The target was a bacterial Rieske protein, a carrier of a 2Fe-2S cluster, and the binder was a 123-residue nanobody. The site in question was a patch of strands and adjoining loops with a mix of aromatic, aliphatic and charged side chains.

Target: MNDDWHFAIDADEVDDEDVMPVELNGEEIAVYRVDDFFFATSDKCTHGDAYLSEGIVVGTVIECPLHQGRFCLKTGKALSAPVSAPIKTFDVKLDDGKVYVRLPRGDEE

Starting nanobody: QVQLQESGGGLVQAGSSLRLACAATGSSVRIYDMGWYRQAPGKQRGMVAIIEDDGEIKYADSVKGRFTISRDNAKNTVYLQMNSLKPEDTATYYCHAERNFTNEYSDEPNDYWGQGTQVTVSS

The predicted pose of the binder on its target:
Amino acid sequence: MNDDWHFAIDADEVDDEDVMPVELNGEEIAVYRVDDFFFATSDKCTHGDAYLSEGIVVGTVIECPLHQGRFCLKTGKALSAPVSAPIKTFDVKLDDGKVYVRLPRGDEE
Amino acid sequence: QVQLQESGGGLVQAGSSLRLACAATGSSVRIYDMGWYRQAPGKQRGMVAIIEDDGEIKYADSVKGRFTISRDNAKNTVYLQMNSLKPEDTATYYCHAERNFTNEYSDEPNDYWGQGTQVTVSS
């Protein structure tokens, strides 16, 4: 495993069309499952003190529980009108039943 | 893994309508971008219509206003309604499913093609 990949959660702990919160190196991250695929975003909604892991997953869309903002899980793009900021996404992989999330190294900007 | 099977092709007269269906089996395709492509003899395969998993739709200019793509995720099926058919619409029509994201735990391909269904429009 390279230094950028961090174990997040076992794959069987995330139900289909659902989301689980994790914390990795101080990052609050939401891990989603849709069919056989996993996605990861920042867990904090761009509209304040709401967590996307408490929202509703429909297909590849996550709806924020407080602001009804919708975001694409694949790109982080805000989908609700009028305009809102996108959410941060992270690369994911599954290895031996374990979901890993790729974090940027903090001092490599 | 995904298998795609087209149906609904045939021989029709110009001005007629056909509805193609693409049934997917093996796995759900609801998070795939689904599309129809066509290839006439001696031509390259070209895009006809795409419906993305988020519902965005694109059409080739040559079919706009005549063709309608739709999907029914409950049936794992994509349709192409073809109205006002012209002889230049004659081709083999292929269903296509494509992921526009990577998943490193799967050795499955990022896209799948059907075997094709022939549409022939006589003048």

All structures and outcomes here were computed, and no affinity was measured. Numbering runs sequentially along each chain, with no antibody scheme applied. Every swap was in the nanobody, and each mutant was compared with the parent sequence, meaning the best design up to that point. The starting nanobody had no reliable placement on the target.

The first mutant, S28G+I31L+R99L, came out about level in predicted affinity. It removed a hydroxyl and reshaped a hydrophobic side chain in CDR1, and it took a positive charge out of CDR3. Neither version settled into a credible complex, so there were no contacts to interpret, and the swaps were dropped.

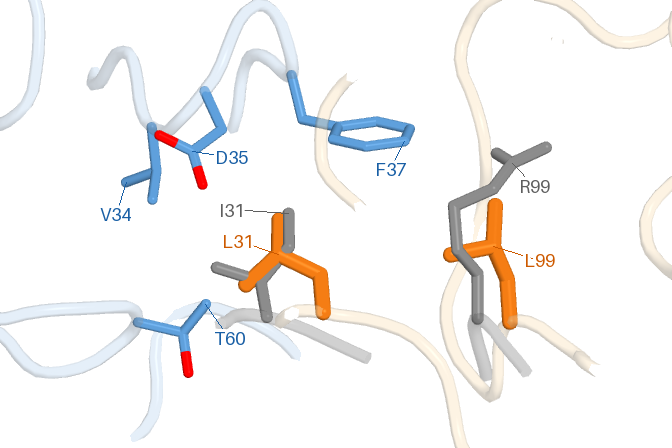
I31L and R99L near target V34, D35, F37 and T60, with old side chains in gray, new ones in orange and target residues in blue. Here and below, any dashes link polar atoms that lie close in one sampled model; the text goes by what most predictions agree on, which may be fewer bonds.

Between the parent sequence and F101W, the mutant was by far the better predicted binder. With phenylalanine at this CDR3 position the nanobody had lacked a definite pose, whereas the tryptophan lay against target F37, F39 and K74. An indole offers a broad face to neighboring rings and to the hydrocarbon stretch of a lysine, and that extra surface probably anchored the loop. F101W was carried forward.

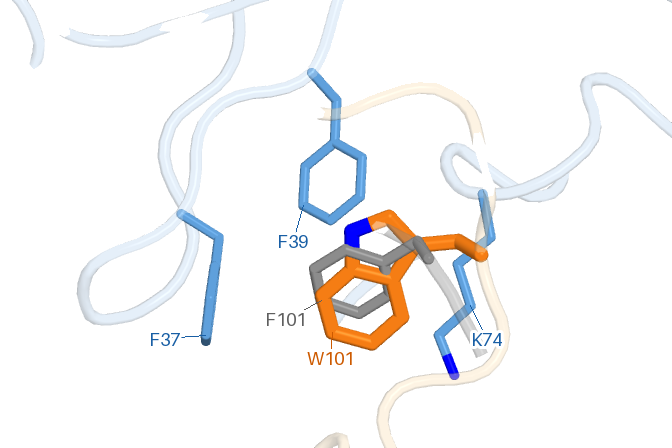
F101W with target F37, F39 and K74.

When R99G+E104D+Y105R was introduced, the modelled complex became much weaker and lost its defined orientation. In the parent sequence, binder R99 had rested on target F37, and E104 on target F37 and V92. Binder Y105 had packed against target W5 and D91, hydrogen-bonded to target D91 and R102, and made a main-chain hydrogen bond with target V92. Deleting one side chain, shortening another and charging a third disturbed much of CDR3, so no single swap could be blamed.

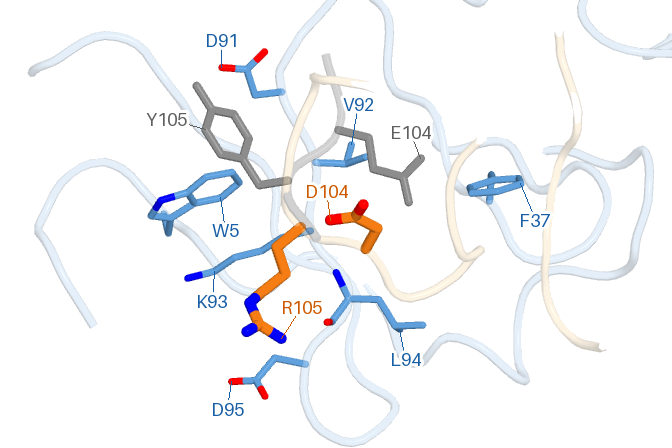
Y105R and E104D overlaid on the earlier pose, near target W5, F37, D91 and V92.

S28Y+Y32F+Y105V gave a gain in predicted affinity. In CDR1, position 28 traded a hydrogen bond to target D35 for ring packing on that residue, while F32 stayed on target F37 as the tyrosine had. In CDR3, V105 gave up the side-chain hydrogen bonds but kept the packing on target W5 and D91 and the backbone bond to V92. Valine favors an extended backbone, which may have suited this spot beside a target strand.

Unchanged binder residues shifted too. I31 moved from target V34 to F39, N103 began packing on target K74, and R99 left target F37. The credit could not be divided among the swaps, and all three joined the parent sequence.

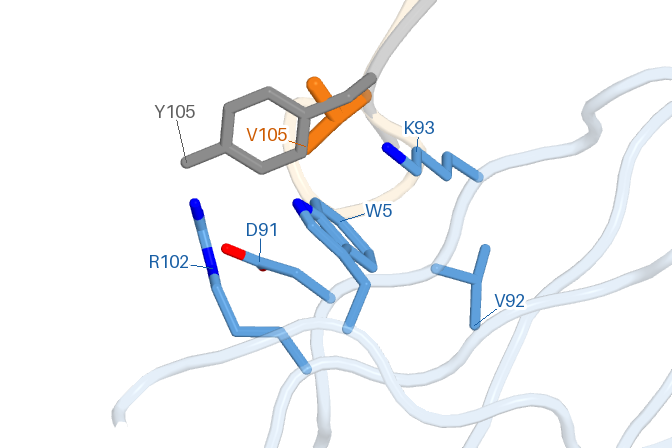
Y105V with target W5, D91, V92, K93 and R102.

Set against that parent sequence, D53E+I57A+D111H was expected to be the better binder. In CDR2, D53 had formed a salt bridge with target K74. The longer E53 kept it, and also packed on target T60 and hydrogen-bonded to both its side chain and its backbone. Position 57 in CDR2 and position 111 in CDR3 made no lasting target contact before or after. The reach of glutamate was therefore the likeliest explanation, although it was never tested alone. All three swaps were kept.

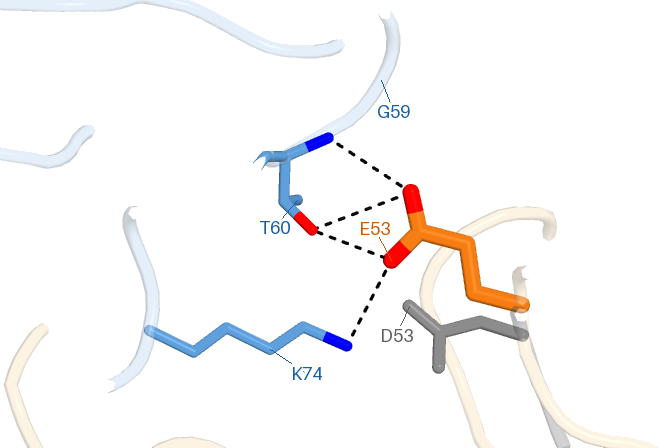
D53E with target G59, T60 and K74.

With Y28D, the predicted complex was far weaker, and the nanobody no longer had a dependable placement. The tyrosine had covered target D35. Aspartate removed that ring and would have put one carboxylate beside another, so lost packing and charge repulsion were both plausible causes.

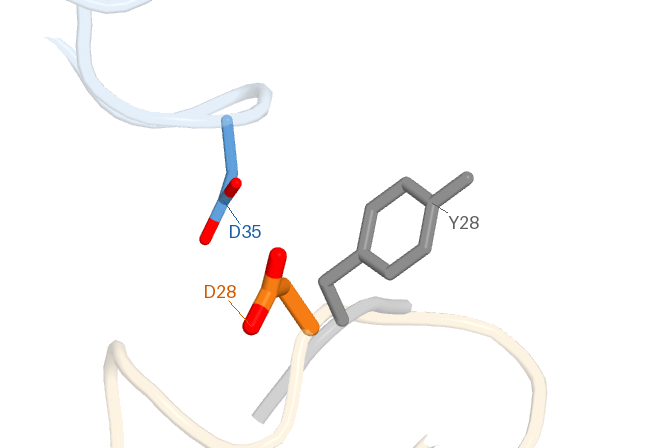
Y28D overlaid on the earlier pose, beside target D35.

I31V+W101F+N103D brought a large loss of predicted affinity, with no well-defined complex. Binder I31 had nestled against target F37, F39 and T60, its backbone hydrogen-bonded to target K74. Binder N103 had packed on that lysine and hydrogen-bonded to the backbones of target L73, K74 and V92. The mutant shrank both I31 and W101, which shared the target's phenylalanine pair, and removed the side-chain hydrogen-bond donor at 103. The return to F101 was an obvious suspect, but the other swaps could have contributed.

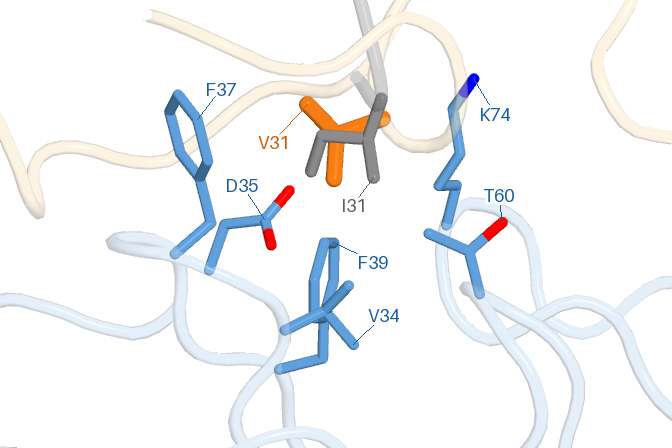
I31V with target V34, D35, F37, F39, T60 and K74.

Comparing Y28K+I31D+T102R with the parent sequence, the prediction strongly favored the parent, and the mutant's pose was uncertain. A lysine might have paired with target D35 in place of the tyrosine's packing. However, aspartate at 31 brought a charge to where isoleucine had met the target's aromatic rings, which was probably costly. Binder T102, in CDR3, had only grazed target D91, so its contacts said little about the arginine.

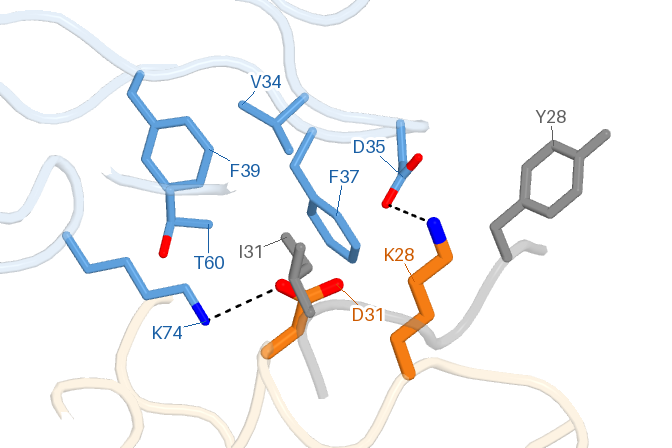
I31D and Y28K near target D35, F37, F39, T60 and K74.

Once W101E was introduced, computed binding weakened sharply and the pose became unreliable. Glutamate could in principle have paired with target K74, but it had no ring to lay against target F37 and F39. Apparently the chance of a salt bridge did not make up for the indole's packing.

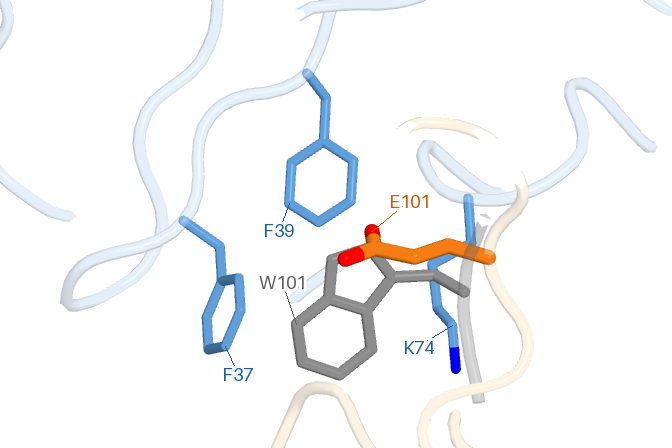
W101E with target F37, F39 and K74.

For W101Q, predicted affinity fell steeply, again without a trustworthy pose. Glutamine is close to glutamate in size but neutral, so negative charge alone could not account for the previous result. More likely, neither slim polar side chain covered target F37, F39 and K74 as tryptophan had.

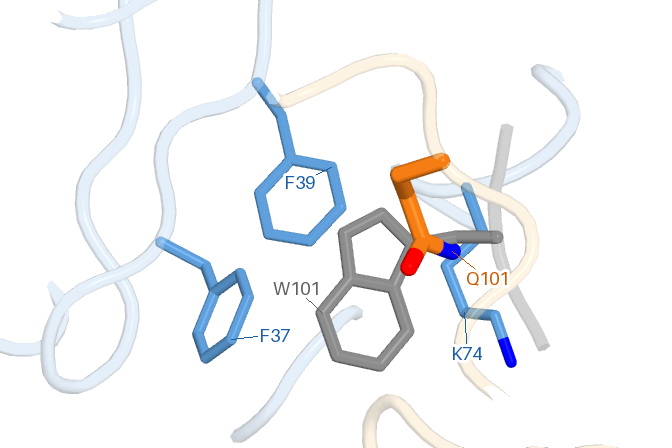
W101Q with target F37, F39 and K74.

Of the parent sequence and E53Y+N103S+E104I, the parent was modelled as much the stronger binder, and the mutant found no clear orientation. Tyrosine at 53 could not keep the salt bridge to target K74, and serine at 103 was probably too short to reach the backbone of target L73 and K74. Binder E104 had been hydrogen-bonding to the backbone of target F38 while packing on F37 and V92, and an isoleucine side chain could offer only packing. Any of these polar losses might have mattered.

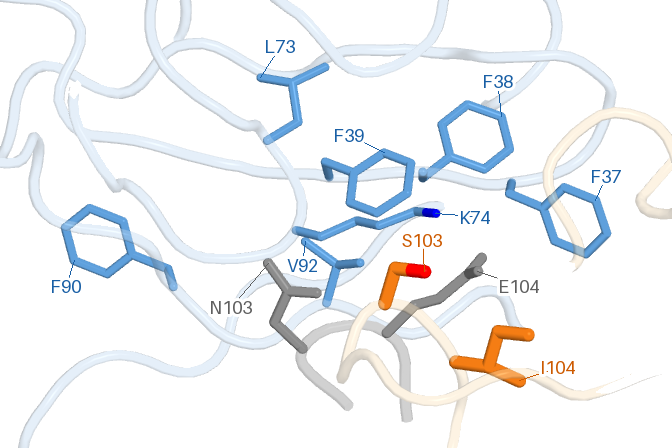
N103S and E104I overlaid on the earlier pose, near target F37, F38, L73, K74 and V92.

Introducing S27G+W101T+E104Y made the predicted complex far weaker and left it poorly defined. Binder S27, in CDR1, had only brushed target F37. Threonine at 101 removed the indole from the target's phenylalanines, while tyrosine at 104 put a bulky ring where glutamate had reached the backbone of target F38. The swap at 101 fitted the earlier losses there, though it was not isolated.

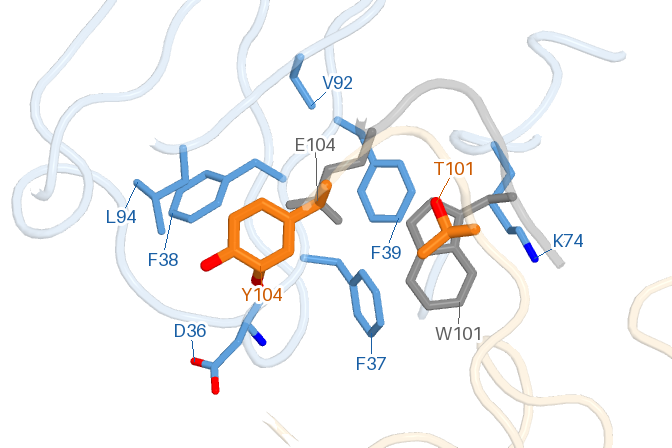
E104Y and W101T near target F37, F38, F39, K74 and V92.

Y28P+E104I+V105N led to a large drop in expected affinity and no convincing pose. Proline took the aromatic ring off target D35 and constrained CDR1, isoleucine again removed the carboxylate at 104, and asparagine put a polar group where valine had met target W5. Both mutants containing E104I fared badly, but each carried other potentially damaging swaps.

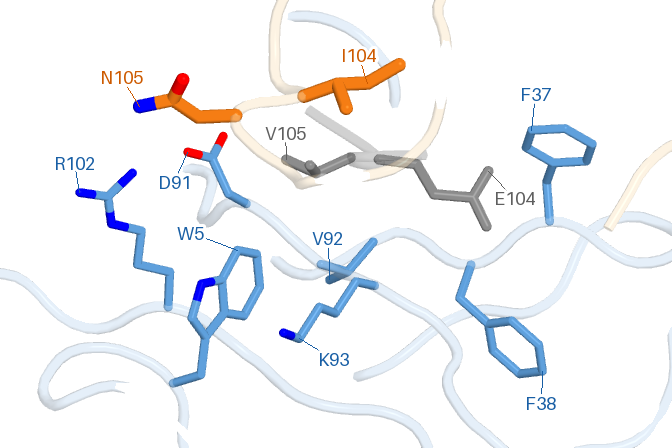
E104I and V105N near target W5, F37, F38, D91 and V92.

Between R30N and the parent sequence, the parent was predicted to bind far better. In CDR1, R30 had formed salt bridges with target D16, E17 and D35, and had packed along the last two. The asparagine held no persistent contact with the target. This single swap suggested that the acidic cluster needed a long, positively charged partner.

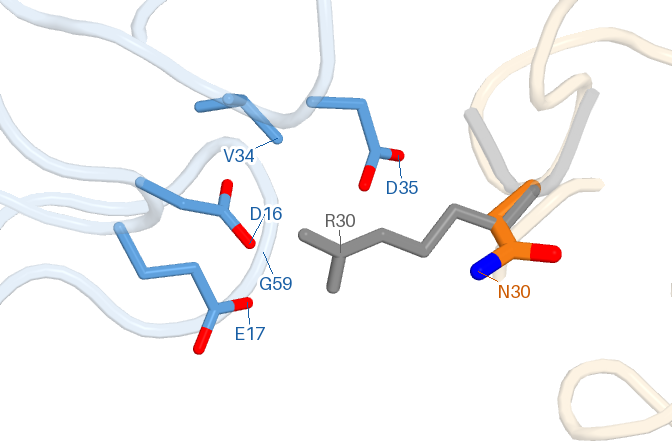
R30N with target D16, E17, V34, D35 and G59.

When Y28R+F32H+E53D went in, modelled binding was much weaker and the placement became doubtful. Arginine replaced the ring on target D35, histidine offered target F37 a smaller and more polar partner, and aspartate gave up the length that had reached target T60. An earlier parent sequence had docked with D53, so that reversal alone seemed unlikely to explain the whole loss.

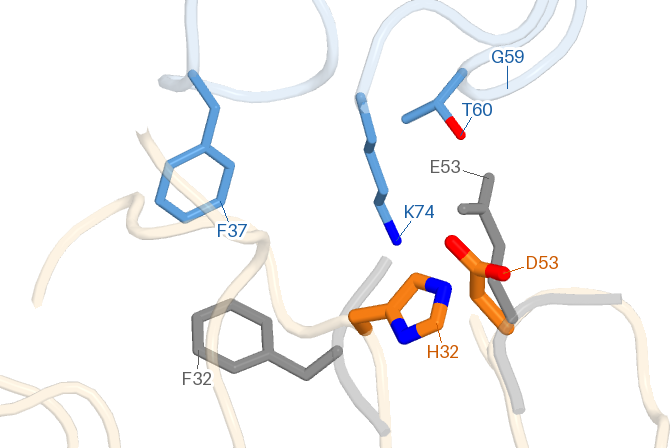
E53D and F32H overlaid on the earlier pose, near target F37, G59, T60 and K74.

W101Y produced a large loss in predicted affinity and no dependable pose. Tyrosine kept an aromatic ring available for target F37, F39 and K74, yet it did not stand in for tryptophan. Together with the phenylalanine result, this suggested that the size and shape of the indole mattered beyond aromatic character.

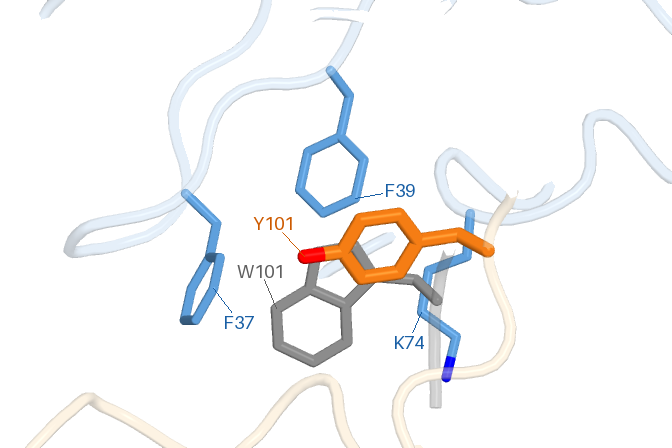
W101Y with target F37, F39 and K74.

The best design overall was thus the starting nanobody with S28Y+Y32F+D53E+I57A+F101W+Y105V+D111H. It had a confidently modelled interface and was predicted to bind far better than the start.

Final nanobody: QVQLQESGGGLVQAGSSLRLACAATGSYVRIFDMGWYRQAPGKQRGMVAIIEEDGEAKYADSVKGRFTISRDNAKNTVYLQMNSLKPEDTATYYCHAERNWTNEVSDEPNHYWGQGTQVTVSS

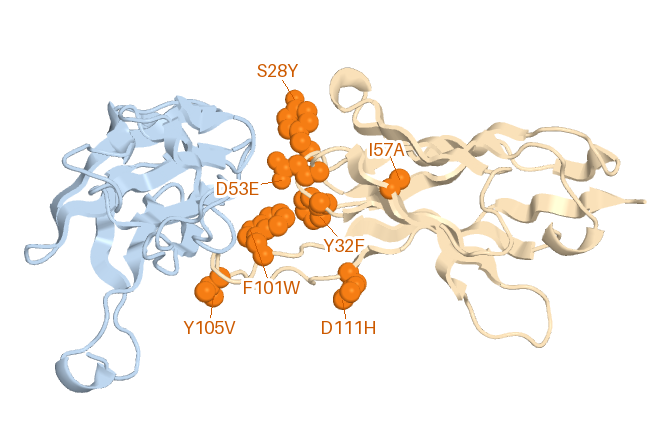
The whole final complex, with the target in pale blue, the nanobody in pale orange and side chains that differ from the start as orange spheres.

For this target, the predictions favored tryptophan at binder 101 against target F37, F39 and K74, arginine at 30 for the target's D16, E17 and D35 cluster, and tyrosine over aspartate at 28 beside target D35. Those preferences had the support of single swaps.

The evidence for the rest came from combined swaps and modelled contacts. It pointed to hydrophobic I31 and F32 on the target's aromatic patch, and to a long acidic side chain at 53 linking target T60 and K74. In CDR3, it favored N100 hydrogen-bonding to target K74, N103 and E104 engaging the target backbone, and a compact hydrophobic residue at 105 beside target W5. The things to avoid, as modelled, were a smaller side chain at 101, loss of the arginine at 30, an acid at 28 and, less certainly, a charge at 31 or removal of the polar groups that reached the target's main chain.